# Designing a minibinder for accessory gland protein Acp29AB-like

The target is accessory gland protein Acp29AB-like from Drosophila rhopaloa, possibly a single domain of it.

Target sequence: MAPVTQANDIMVKLDMLESQLKRIDLLDDQLKSLQEIVDRHEFKLKYPDFKQIGARYFYIENTSTQYWPTAASTCHEMGGYLAGIKDLDELEAISHYLMKNTWYWIGIRNVNIGEFKYSATGKQARFLKWGYGYPENYDSYNCVYLYNGLMYNYSCDSSNRFICQVDKDI

Starting binder: VAGLTPDEQAHRLTHKLRKAGHEHQKRTGVRFADMSEEEIDNFDLEQFMRENGFSEEDIELYRSYSEEERREMRQQLKNV

Backbone model:
């Protein structure tokens, strides 16, 4: 009698513990979901003008034009950097948001003879897609822009629209 | 010229135009960005091209564009 009653009491407590563990798992899932919402809102507050394009976030300045160094400073003031392009898929995705026949400064510079580096990282640009006959071999043509899905070099003291990225890494 | 896509041809012409406009601003001190919309819309870009050593091929390419496209090319001078 008493051993059977003790066994029944233990089984009831085990069922209650199992139910509580399931509730804890549900609450954990809800907390993870709320954390994702909070993270998205914090991102929007910090980077209100940046949009997701592919796997990364970019700001596309489609209205005003700036010299390359000024554009780099504007990106920095927004918490980002002039954008480097990591691969062809990213170039194509970004290009859908660009005005046709329009020059956009990007964060790639000629630092030494024929060495093109990402301005955000100082590392060799791992992806370049030149228009026919580019890059030009002028010593002063050290800044890179996008035009209709292709890259071109030109004088950094020309005023263009521009593209920023959020993260330093590319 | 041969082997260039229409986009590459347009880029080449606008690149040359911006370069000529930049040098004109340096030489004269007059900024295209300071032109009113009426002034830039009435700017004789073809004559500007002739005065700045554009080839007849370049000028014929410009003439082949629509009026809207030519207006946008005049606007490019504001970005030199």
């Amino acid at each position: 009698m008493a051993p059977v009653t003790q066994a029944n009491d233990i089984m009831v407590k085990l069922d209650m513990l199992e139910s509580q563990l399931k509730r804890i798992d549900l609450l954990d899932d809800q907390l993870k979901s709320l954390q994702e919402i909070v993270d998205r809102h914090e991102f929007k507050l910090k980077y209100p003008d940046f949009k997701q394009i592919g796997a990364r976030y970019f700001y596309i300045e489609n209205t005003s034009t700036q010299y390359w160094p000024t554009a780099a400073s504007t990106c920095h003031e927004m918490g980002g950097y002039l954008a480097g392009i990591k691969d062809l898929d990213e170039l194509e995705a970004i290009s859908h948001y660009l005005m046709k026949n329009t020059w956009y400064w990007i964060g790639i510079r000629n630092v030494n003879i024929g060495e093109f580096k990402y301005s955000a990282t100082g590392k060799q640009a791992r992806f370049l897609k030149w228009g026919y006959g580019y890059p030009e071999n002028y010593d002063s043509y050290n800044c890179v822009y996008l035009y209709n899905g292709l890259m071109y070099n030109y004088s950094c003291d020309s005023s263009n629209r521009f593209i920023c990225q959020v993260d330093k890494d590319i | 010229v041969a082997g260039l896509t229409p986009d590459e041809q347009a880029h080449r012409l606008t690149h040359k135009l911006r370069k000529a406009g930049h040098e004109h601003q340096k030489r004269t001190g007059v900024r295209f960005a300071d032109m009113s919309e009426e002034e830039i819309d009435n700017f004789d870009l073809e004559q500007f091209m002739r005065e700045n050593g554009f080839s007849e091929e370049d000028i014929e390419l410009y003439r082949s564009y629509s009026e809207e496209e030519r207006r946008e090319m005049r606007q490019q001078l504001k970005n030199v």

Every structure and binding change here is a computer's prediction of a variant's interface, not a measurement.

## p.Glu8Ile/p.Arg18His/p.Lys19Tyr

What follows when three charged residues in the binder's helix 1 are replaced together?

Predicted affinity decreases, so the starting binder remains the parent, the best design so far and the basis for the next. In the parent, Glu8 lies against target Tyr132, Arg18 rests on Trp103 and hydrogen-bonds to Asn160, and Lys19 hydrogen-bonds to Tyr141. The variant has no reliable pose, and the loss cannot be assigned to one replacement.

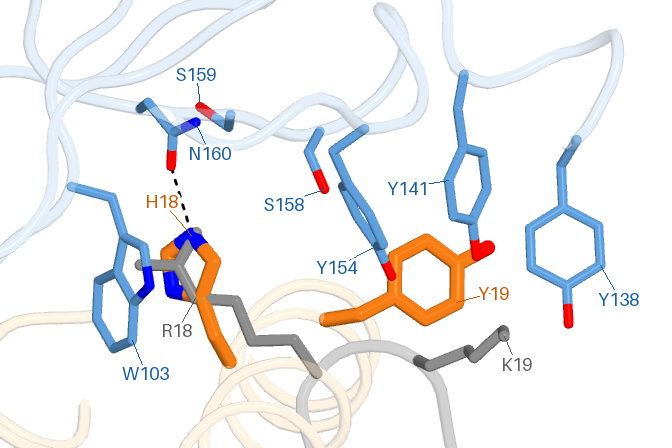
The p.Arg18His/p.Lys19Tyr sites with target Trp103, Tyr141 and Asn160; old side chains are gray, new ones orange and target residues blue. These views use one predicted model apiece and draw its polar contacts as dashes; only those that persist from model to model count as bonds in the text.

## p.His11Phe

Can phenylalanine stand in for histidine in helix 1?

Computed binding goes down. Binder His11 nestles among target Tyr134, Tyr145, Tyr147 and Tyr152, hydrogen-bonding to Tyr145. Phenylalanine offers a ring but cannot make that bond, which may explain why this design has no dependable placement.

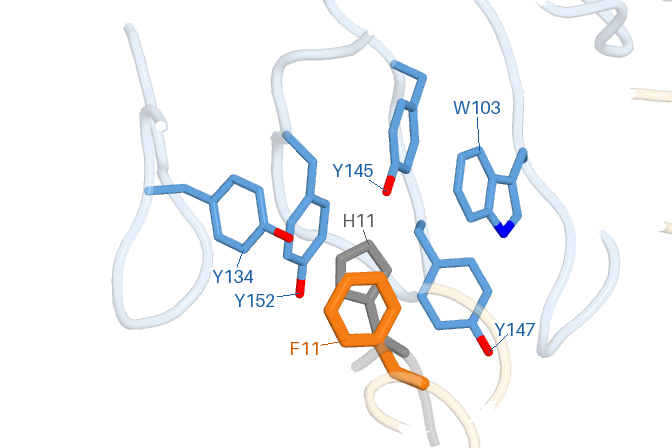
The p.His11Phe replacement with target Tyr134, Tyr145, Tyr147 and Tyr152.

## p.Asp7Tyr/p.Asn79Leu

How does the design fare with an aromatic residue in helix 1 and a leucine in helix 5?

Predicted affinity is about the same, and the parent stays. Binder Tyr7 keeps aspartate's contact with target Asn148 and adds a hydrogen bond to Lys100. Leu79 trades asparagine's hydrogen bond to target Thr65 for packing on Thr65 and Ser159, while its backbone keeps a bond to Ser159 and adds one to Ser158. Binder Lys19 also gains a salt bridge with target Glu136, yet these additions bring no net benefit.

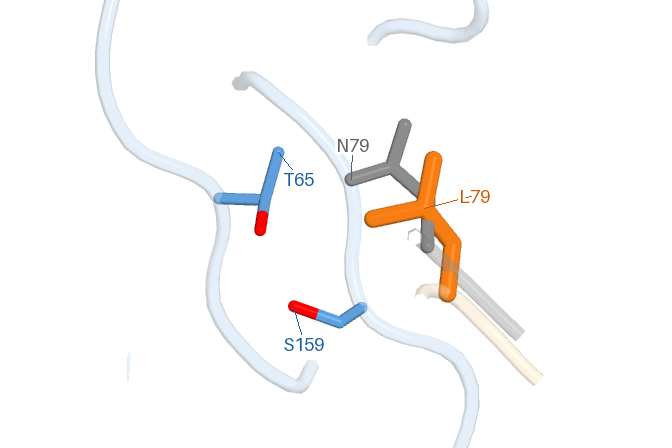
The p.Asn79Leu replacement with target Thr65 and Ser159.

## p.Asn52His

Does a histidine in helix 3 make a difference?

Computed binding holds steady, and the replacement is not kept. Neither asparagine nor histidine at binder position 52 touches the target consistently, so there is probably little to gain or lose.

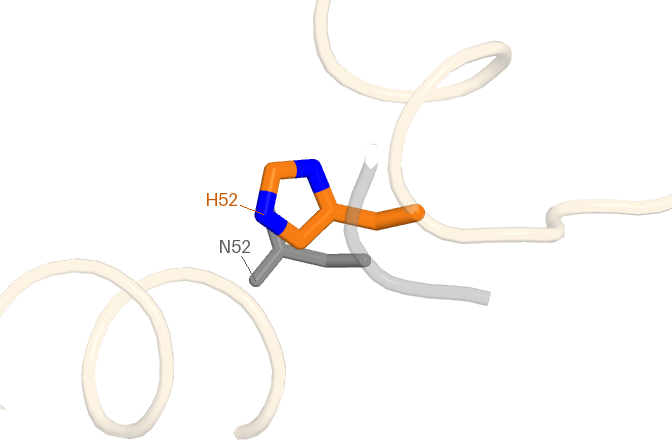
The p.Asn52His replacement, with no target residue near enough to draw.

## p.Glu8Ile/p.Ala10Tyr/p.His11Val

What happens when this stretch of helix 1 becomes more hydrophobic?

Predicted affinity is lower, and the pose is uncertain. In the parent, Glu8 meets target Tyr132 and Ala10 only grazes Tyr147. Valine lacks both the ring and the hydrogen bond that His11 brings to the target's tyrosine cluster, making it a plausible culprit, though the other replacements may contribute.

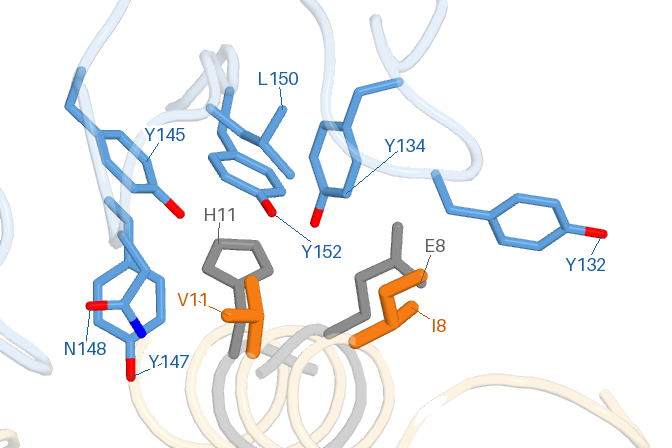
The p.Glu8Ile/p.His11Val sites with target Tyr132, Tyr145, Tyr147 and Tyr152.

## p.Gln76Leu

What does a nonpolar side chain do at this helix 5 position?

Predicted affinity hardly moves, so the parent is retained. Binder Gln76 hydrogen-bonds to the backbone of target Asn101, whereas leucine leans on Trp103, apparently an even trade. Other contacts shift both ways: binder Arg18 gains target Tyr154, for example, while His15 loses Trp103.

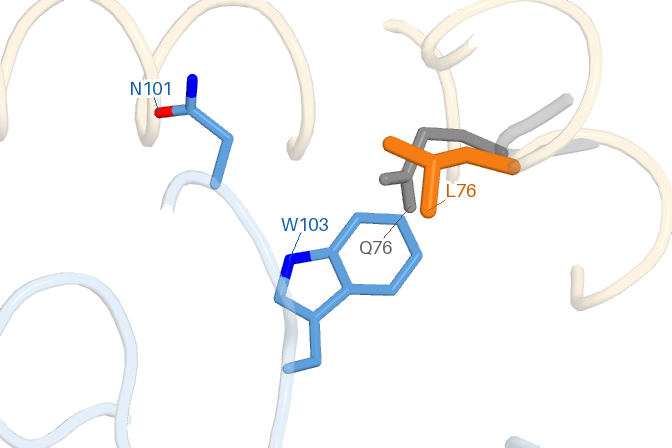
The p.Gln76Leu replacement with target Asn101 and Trp103.

## p.Glu8Lys/p.His11Arg/p.Asn79Asp

How does the binder respond to two positive charges in helix 1 and a negative one in helix 5?

Computed binding goes down sharply, leaving no trustworthy pose. Lys8 reverses the charge beside target Tyr132, and Asp79 puts a charge where asparagine bonds to Thr65. The long arginine may fit poorly among the target tyrosines surrounding His11, but these effects cannot be separated.

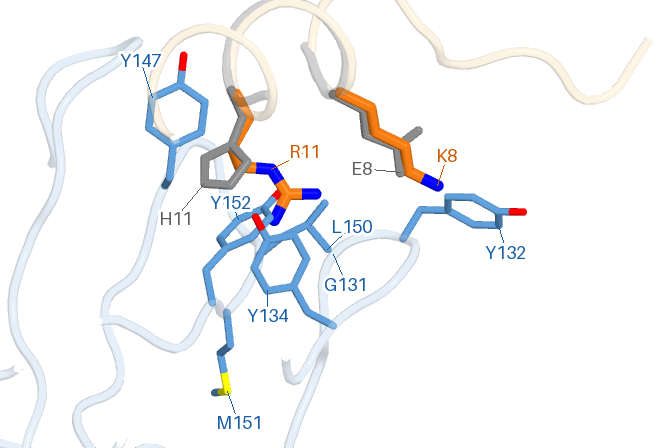
The p.Glu8Lys/p.His11Arg sites, laid onto the parent's pose, with target Tyr132, Tyr134, Tyr147 and Tyr152.

## p.Glu8Tyr/p.Ala10Pro/p.His22Phe

What comes of placing two aromatic residues and a proline in helix 1?

Predicted affinity is much lower, and the binder cannot be placed with confidence. In the parent, Glu8 contacts target Tyr132, Ala10 skims Tyr147 and His22 has no lasting partner. Proline lacks the backbone NH that helices rely on, so it may distort the helix just before His11, although it is not tested alone here.

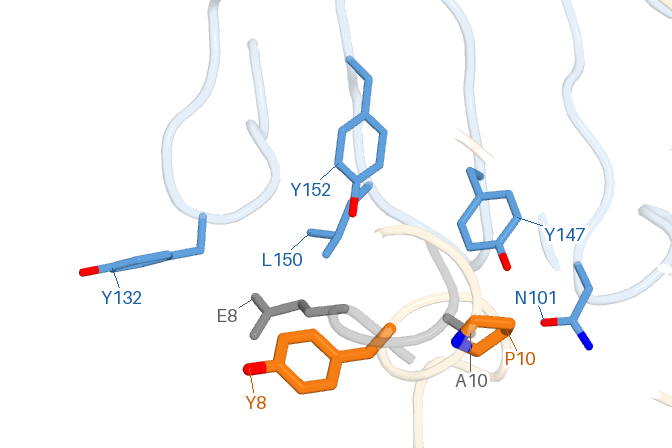
The p.Glu8Tyr/p.Ala10Pro sites, laid onto the parent's pose, with target Asn101, Tyr132 and Tyr147.

## p.Arg18Thr

Can a short polar residue take the place of this helix 1 arginine?

Predicted affinity decreases, with no well-defined pose. Binder Arg18 both lies on target Trp103 and reaches Asn160 with a hydrogen bond. Threonine is probably too short to do both jobs in the parent's arrangement.

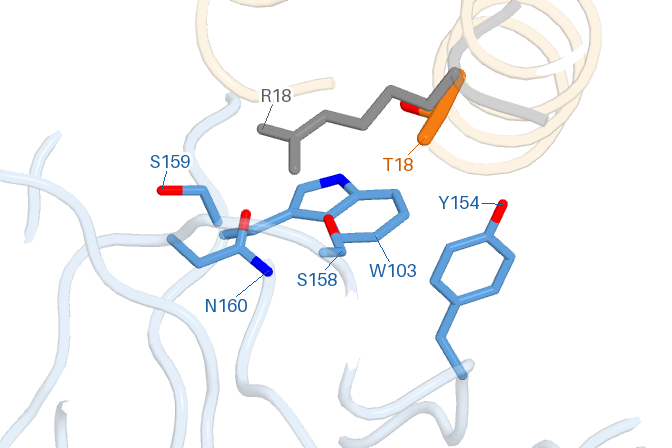
The p.Arg18Thr replacement with target Trp103, Tyr154 and Asn160.

## p.Asp7Leu/p.His15Phe/p.Gln76Tyr

What is the effect of more hydrophobic side chains across helices 1 and 5?

Computed binding goes down a long way, and no convincing pose emerges. The parent's Asp7 touches target Asn148, and its Gln76 bonds to the Asn101 backbone. Its His15 sits against target Trp103 and Tyr154 and hydrogen-bonds to Glu136. Phenylalanine cannot satisfy that carboxylate, which may account for part of the loss.

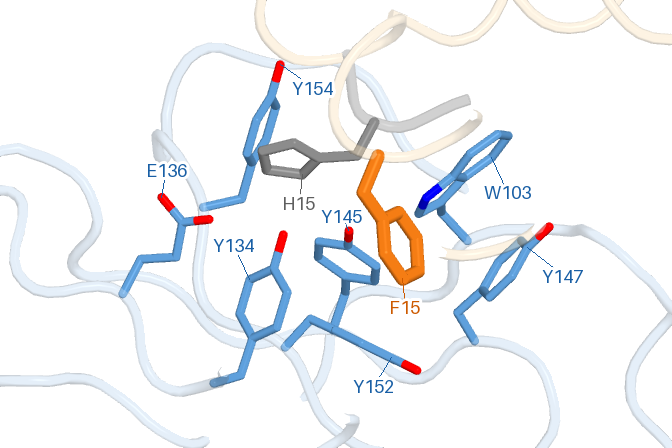
The p.His15Phe replacement with target Trp103, Glu136 and Tyr154.

## p.Ala10Val/p.Arg18Ile/p.His22Asn

Where do two branched residues and an amide in helix 1 leave the design?

Predicted affinity is essentially unchanged, though the binder docks differently, and the parent stays. Val10 loses alanine's faint touch on target Tyr147. Ile18 lacks arginine's bond to target Asn160 but packs against Asn101, Trp103 and Tyr147. Asn22, unlike the histidine before it, engages the target, hydrogen-bonding to Tyr154 and Ser158. The new arrangement may compensate for the missing arginine.

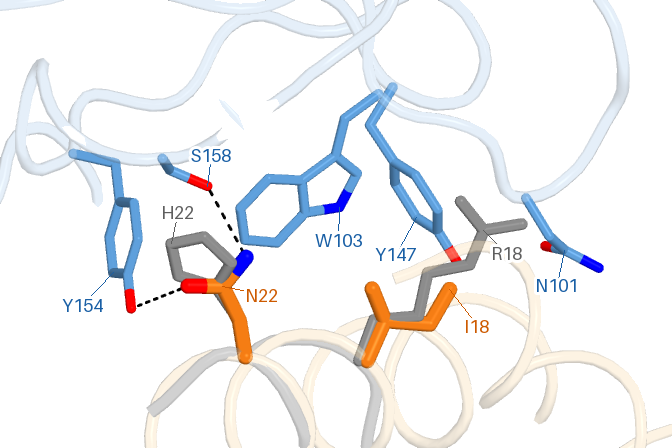
The p.Arg18Ile/p.His22Asn sites, with the parent laid onto the new pose, beside target Trp103, Tyr147, Tyr154 and Ser158.

## p.Ala10Phe/p.Glu72Asn

What results from a large ring in helix 1 and a neutral amide in helix 5?

Predicted affinity increases, and this design becomes the parent. Where Ala10 grazes target Tyr147, Phe10 packs against Asn101. Asn72 brushes the same loop residue, whereas glutamate has no stable contact. Binder Asp7 leaves target Asn148. Better coverage of Asn101 may explain the gain, but neither replacement is isolated.

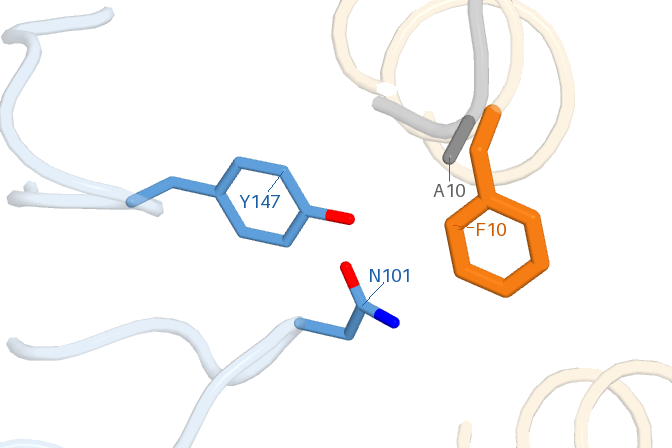
The p.Ala10Phe replacement with target Asn101 and Tyr147.

## p.Asp7Asn/p.His11Lys/p.His15Asn

Can other polar residues substitute for an aspartate and two histidines in helix 1?

Predicted affinity is far lower, and the pose is unreliable. In the current parent, Asp7 forms a salt bridge with target Lys100, His11 bonds to Tyr145, and His15 bonds to Tyr134 and Glu136. The replacements remove the negative charge and both rings, suggesting that polarity alone is not enough on this aromatic surface.

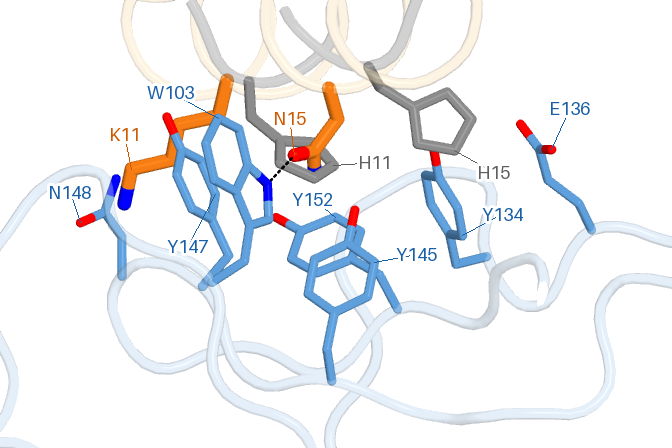
The p.His11Lys/p.His15Asn sites with target Tyr134, Glu136, Tyr145 and Tyr152.

## p.Leu4Ile/p.His11Val/p.Asn72Asp

What happens with isoleucine in the N-terminal loop, valine in helix 1 and aspartate in helix 5?

Computed binding goes down steeply. Ile4 meets target Tyr132 as leucine does, while Asp72 loses the light contact with Asn101. Val11 still touches target Tyr147 and Tyr152 but gives up Tyr134 and Tyr145, including the hydrogen bond. Binder Asn79 also loses its bond to target Thr65. An underfilled tyrosine cluster is a likely contributor, consistent with the other His11 replacements.

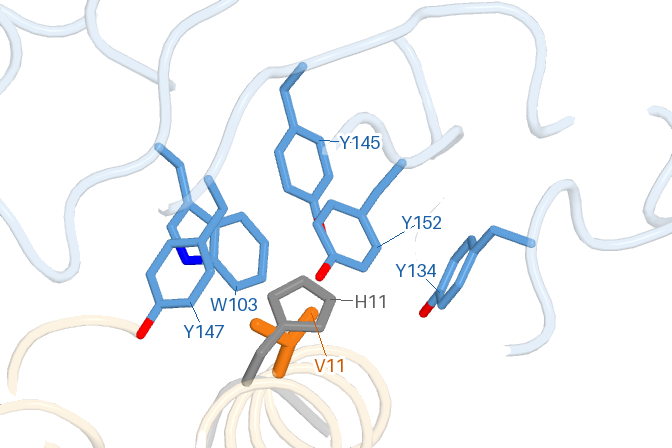
The p.His11Val replacement with target Tyr134, Tyr145, Tyr147 and Tyr152.

## p.Glu8Pro

How does proline behave near the start of helix 1?

Predicted affinity decreases. Binder Glu8 only skims target Tyr132 and Leu150 in this parent, and proline makes no persistent contact. Binder Leu4 also leaves target Tyr132, and Arg18 loses a bond to the Ser159 backbone, so the replacement may shift how the helix sits.

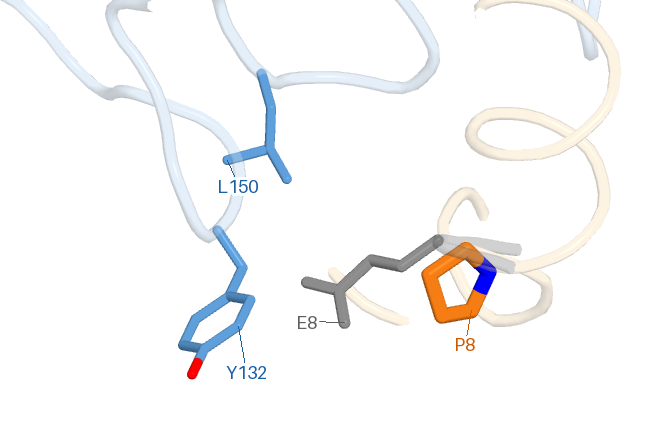
The p.Glu8Pro replacement with target Tyr132 and Leu150.

## p.Gln76His

What does histidine do in place of this helix 5 glutamine?

Computed binding goes up substantially, making this the new parent. Here Gln76 only brushes target Asn101 and Trp103, whereas His76 hydrogen-bonds to the Asn101 backbone and packs on Trp103. Binder Asn72 gains a bond to that backbone too, and Thr14 meets target Trp103, while Lys19 leaves Tyr141. A compact polar ring seems to combine the bonding and packing that glutamine and leucine offer separately.

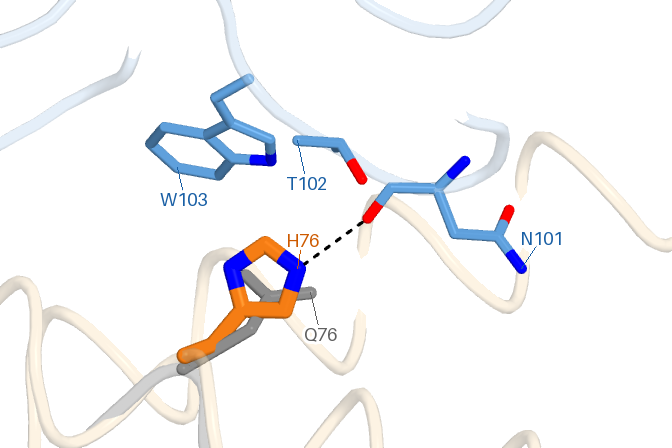
The p.Gln76His replacement with target Asn101, Thr102 and Trp103.

## p.Pro6Asp

Does exchanging proline for aspartate early in helix 1 matter?

Predicted affinity stays level, and the parent is kept. Both residues suit the first turn of a helix, and neither has a regular partner on the target.

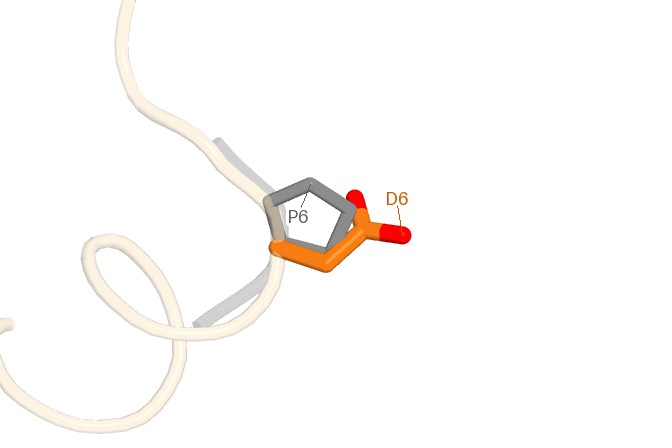
The p.Pro6Asp replacement, with no target residue near enough to draw.

## p.Gln9Leu/p.Thr14Ile/p.Met49Leu

How do aliphatic replacements in helices 1 and 3 affect the design?

Predicted affinity is higher, and all three are carried forward. Binder positions 9 and 49 make no sustained target contact before or after. Ile14 rests on target Trp103 as threonine does, and its nonpolar surface may suit the indole better. The contacts alone do not explain the gain or show which replacement causes it.

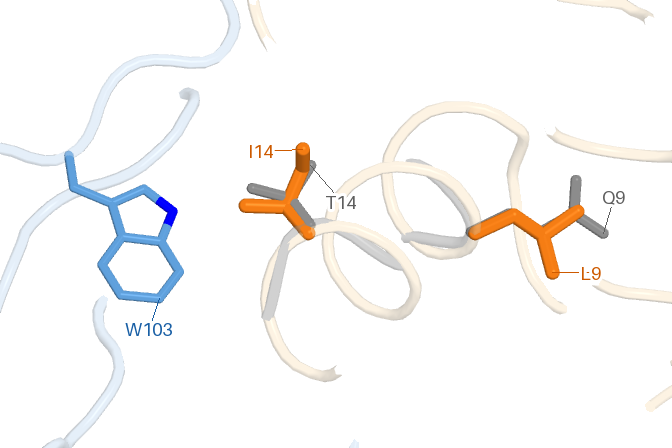
The p.Gln9Leu/p.Thr14Ile sites with target Trp103.

## What the predictions favor

The best design carries p.Gln9Leu/p.Ala10Phe/p.Thr14Ile/p.Met49Leu/p.Glu72Asn/p.Gln76His. Its predicted affinity is much higher than the starting binder's, and its interface is modelled with confidence.

Final binder: VAGLTPDELFHRLIHKLRKAGHEHQKRTGVRFADMSEEEIDNFDLEQFLRENGFSEEDIELYRSYSEEERRNMRQHLKNV

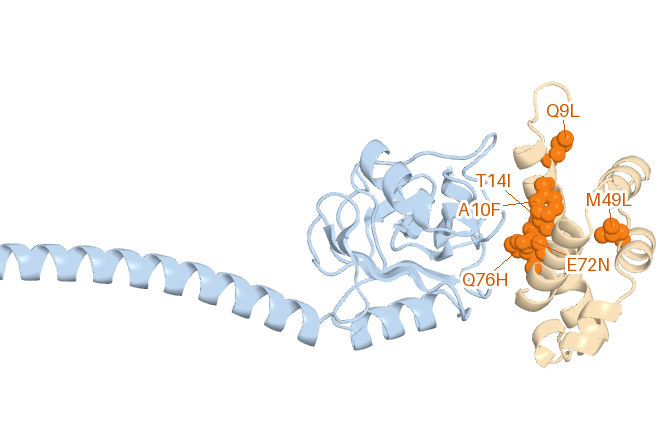
The whole final complex, with the target pale blue, the binder pale orange and side chains that differ from the start as orange spheres.

The predictions favor side chains that can both pack and hydrogen-bond. In binder helix 1, that means histidine at 11 among the target's strand tyrosines, bonded to Tyr145, and, in this pose, arginine at 18 lying on Trp103 and reaching Ser158 and Asn160. Histidine at 15, between target Glu136 and Tyr154, also appears worth keeping, though it is never replaced alone.

Around target Asn101 and Trp103, the clearest preference is histidine at binder position 76. Hydrophobic Phe10 and Ile14 and hydrogen-bonding Asn72 also fit this patch, but each arrives with other replacements. At the binder's ends, Leu4 covers target Tyr132, and Asn79 holds Thr65 and the Ser158–Ser159 loop, partly through its backbone.

The predictions argue against replacing His11, putting threonine at 18, or introducing proline at 8 or, less certainly, at 10. Every design that changes Glu8 also has lower computed binding, while the replacements tried at 6 and 52, away from the target, make little difference.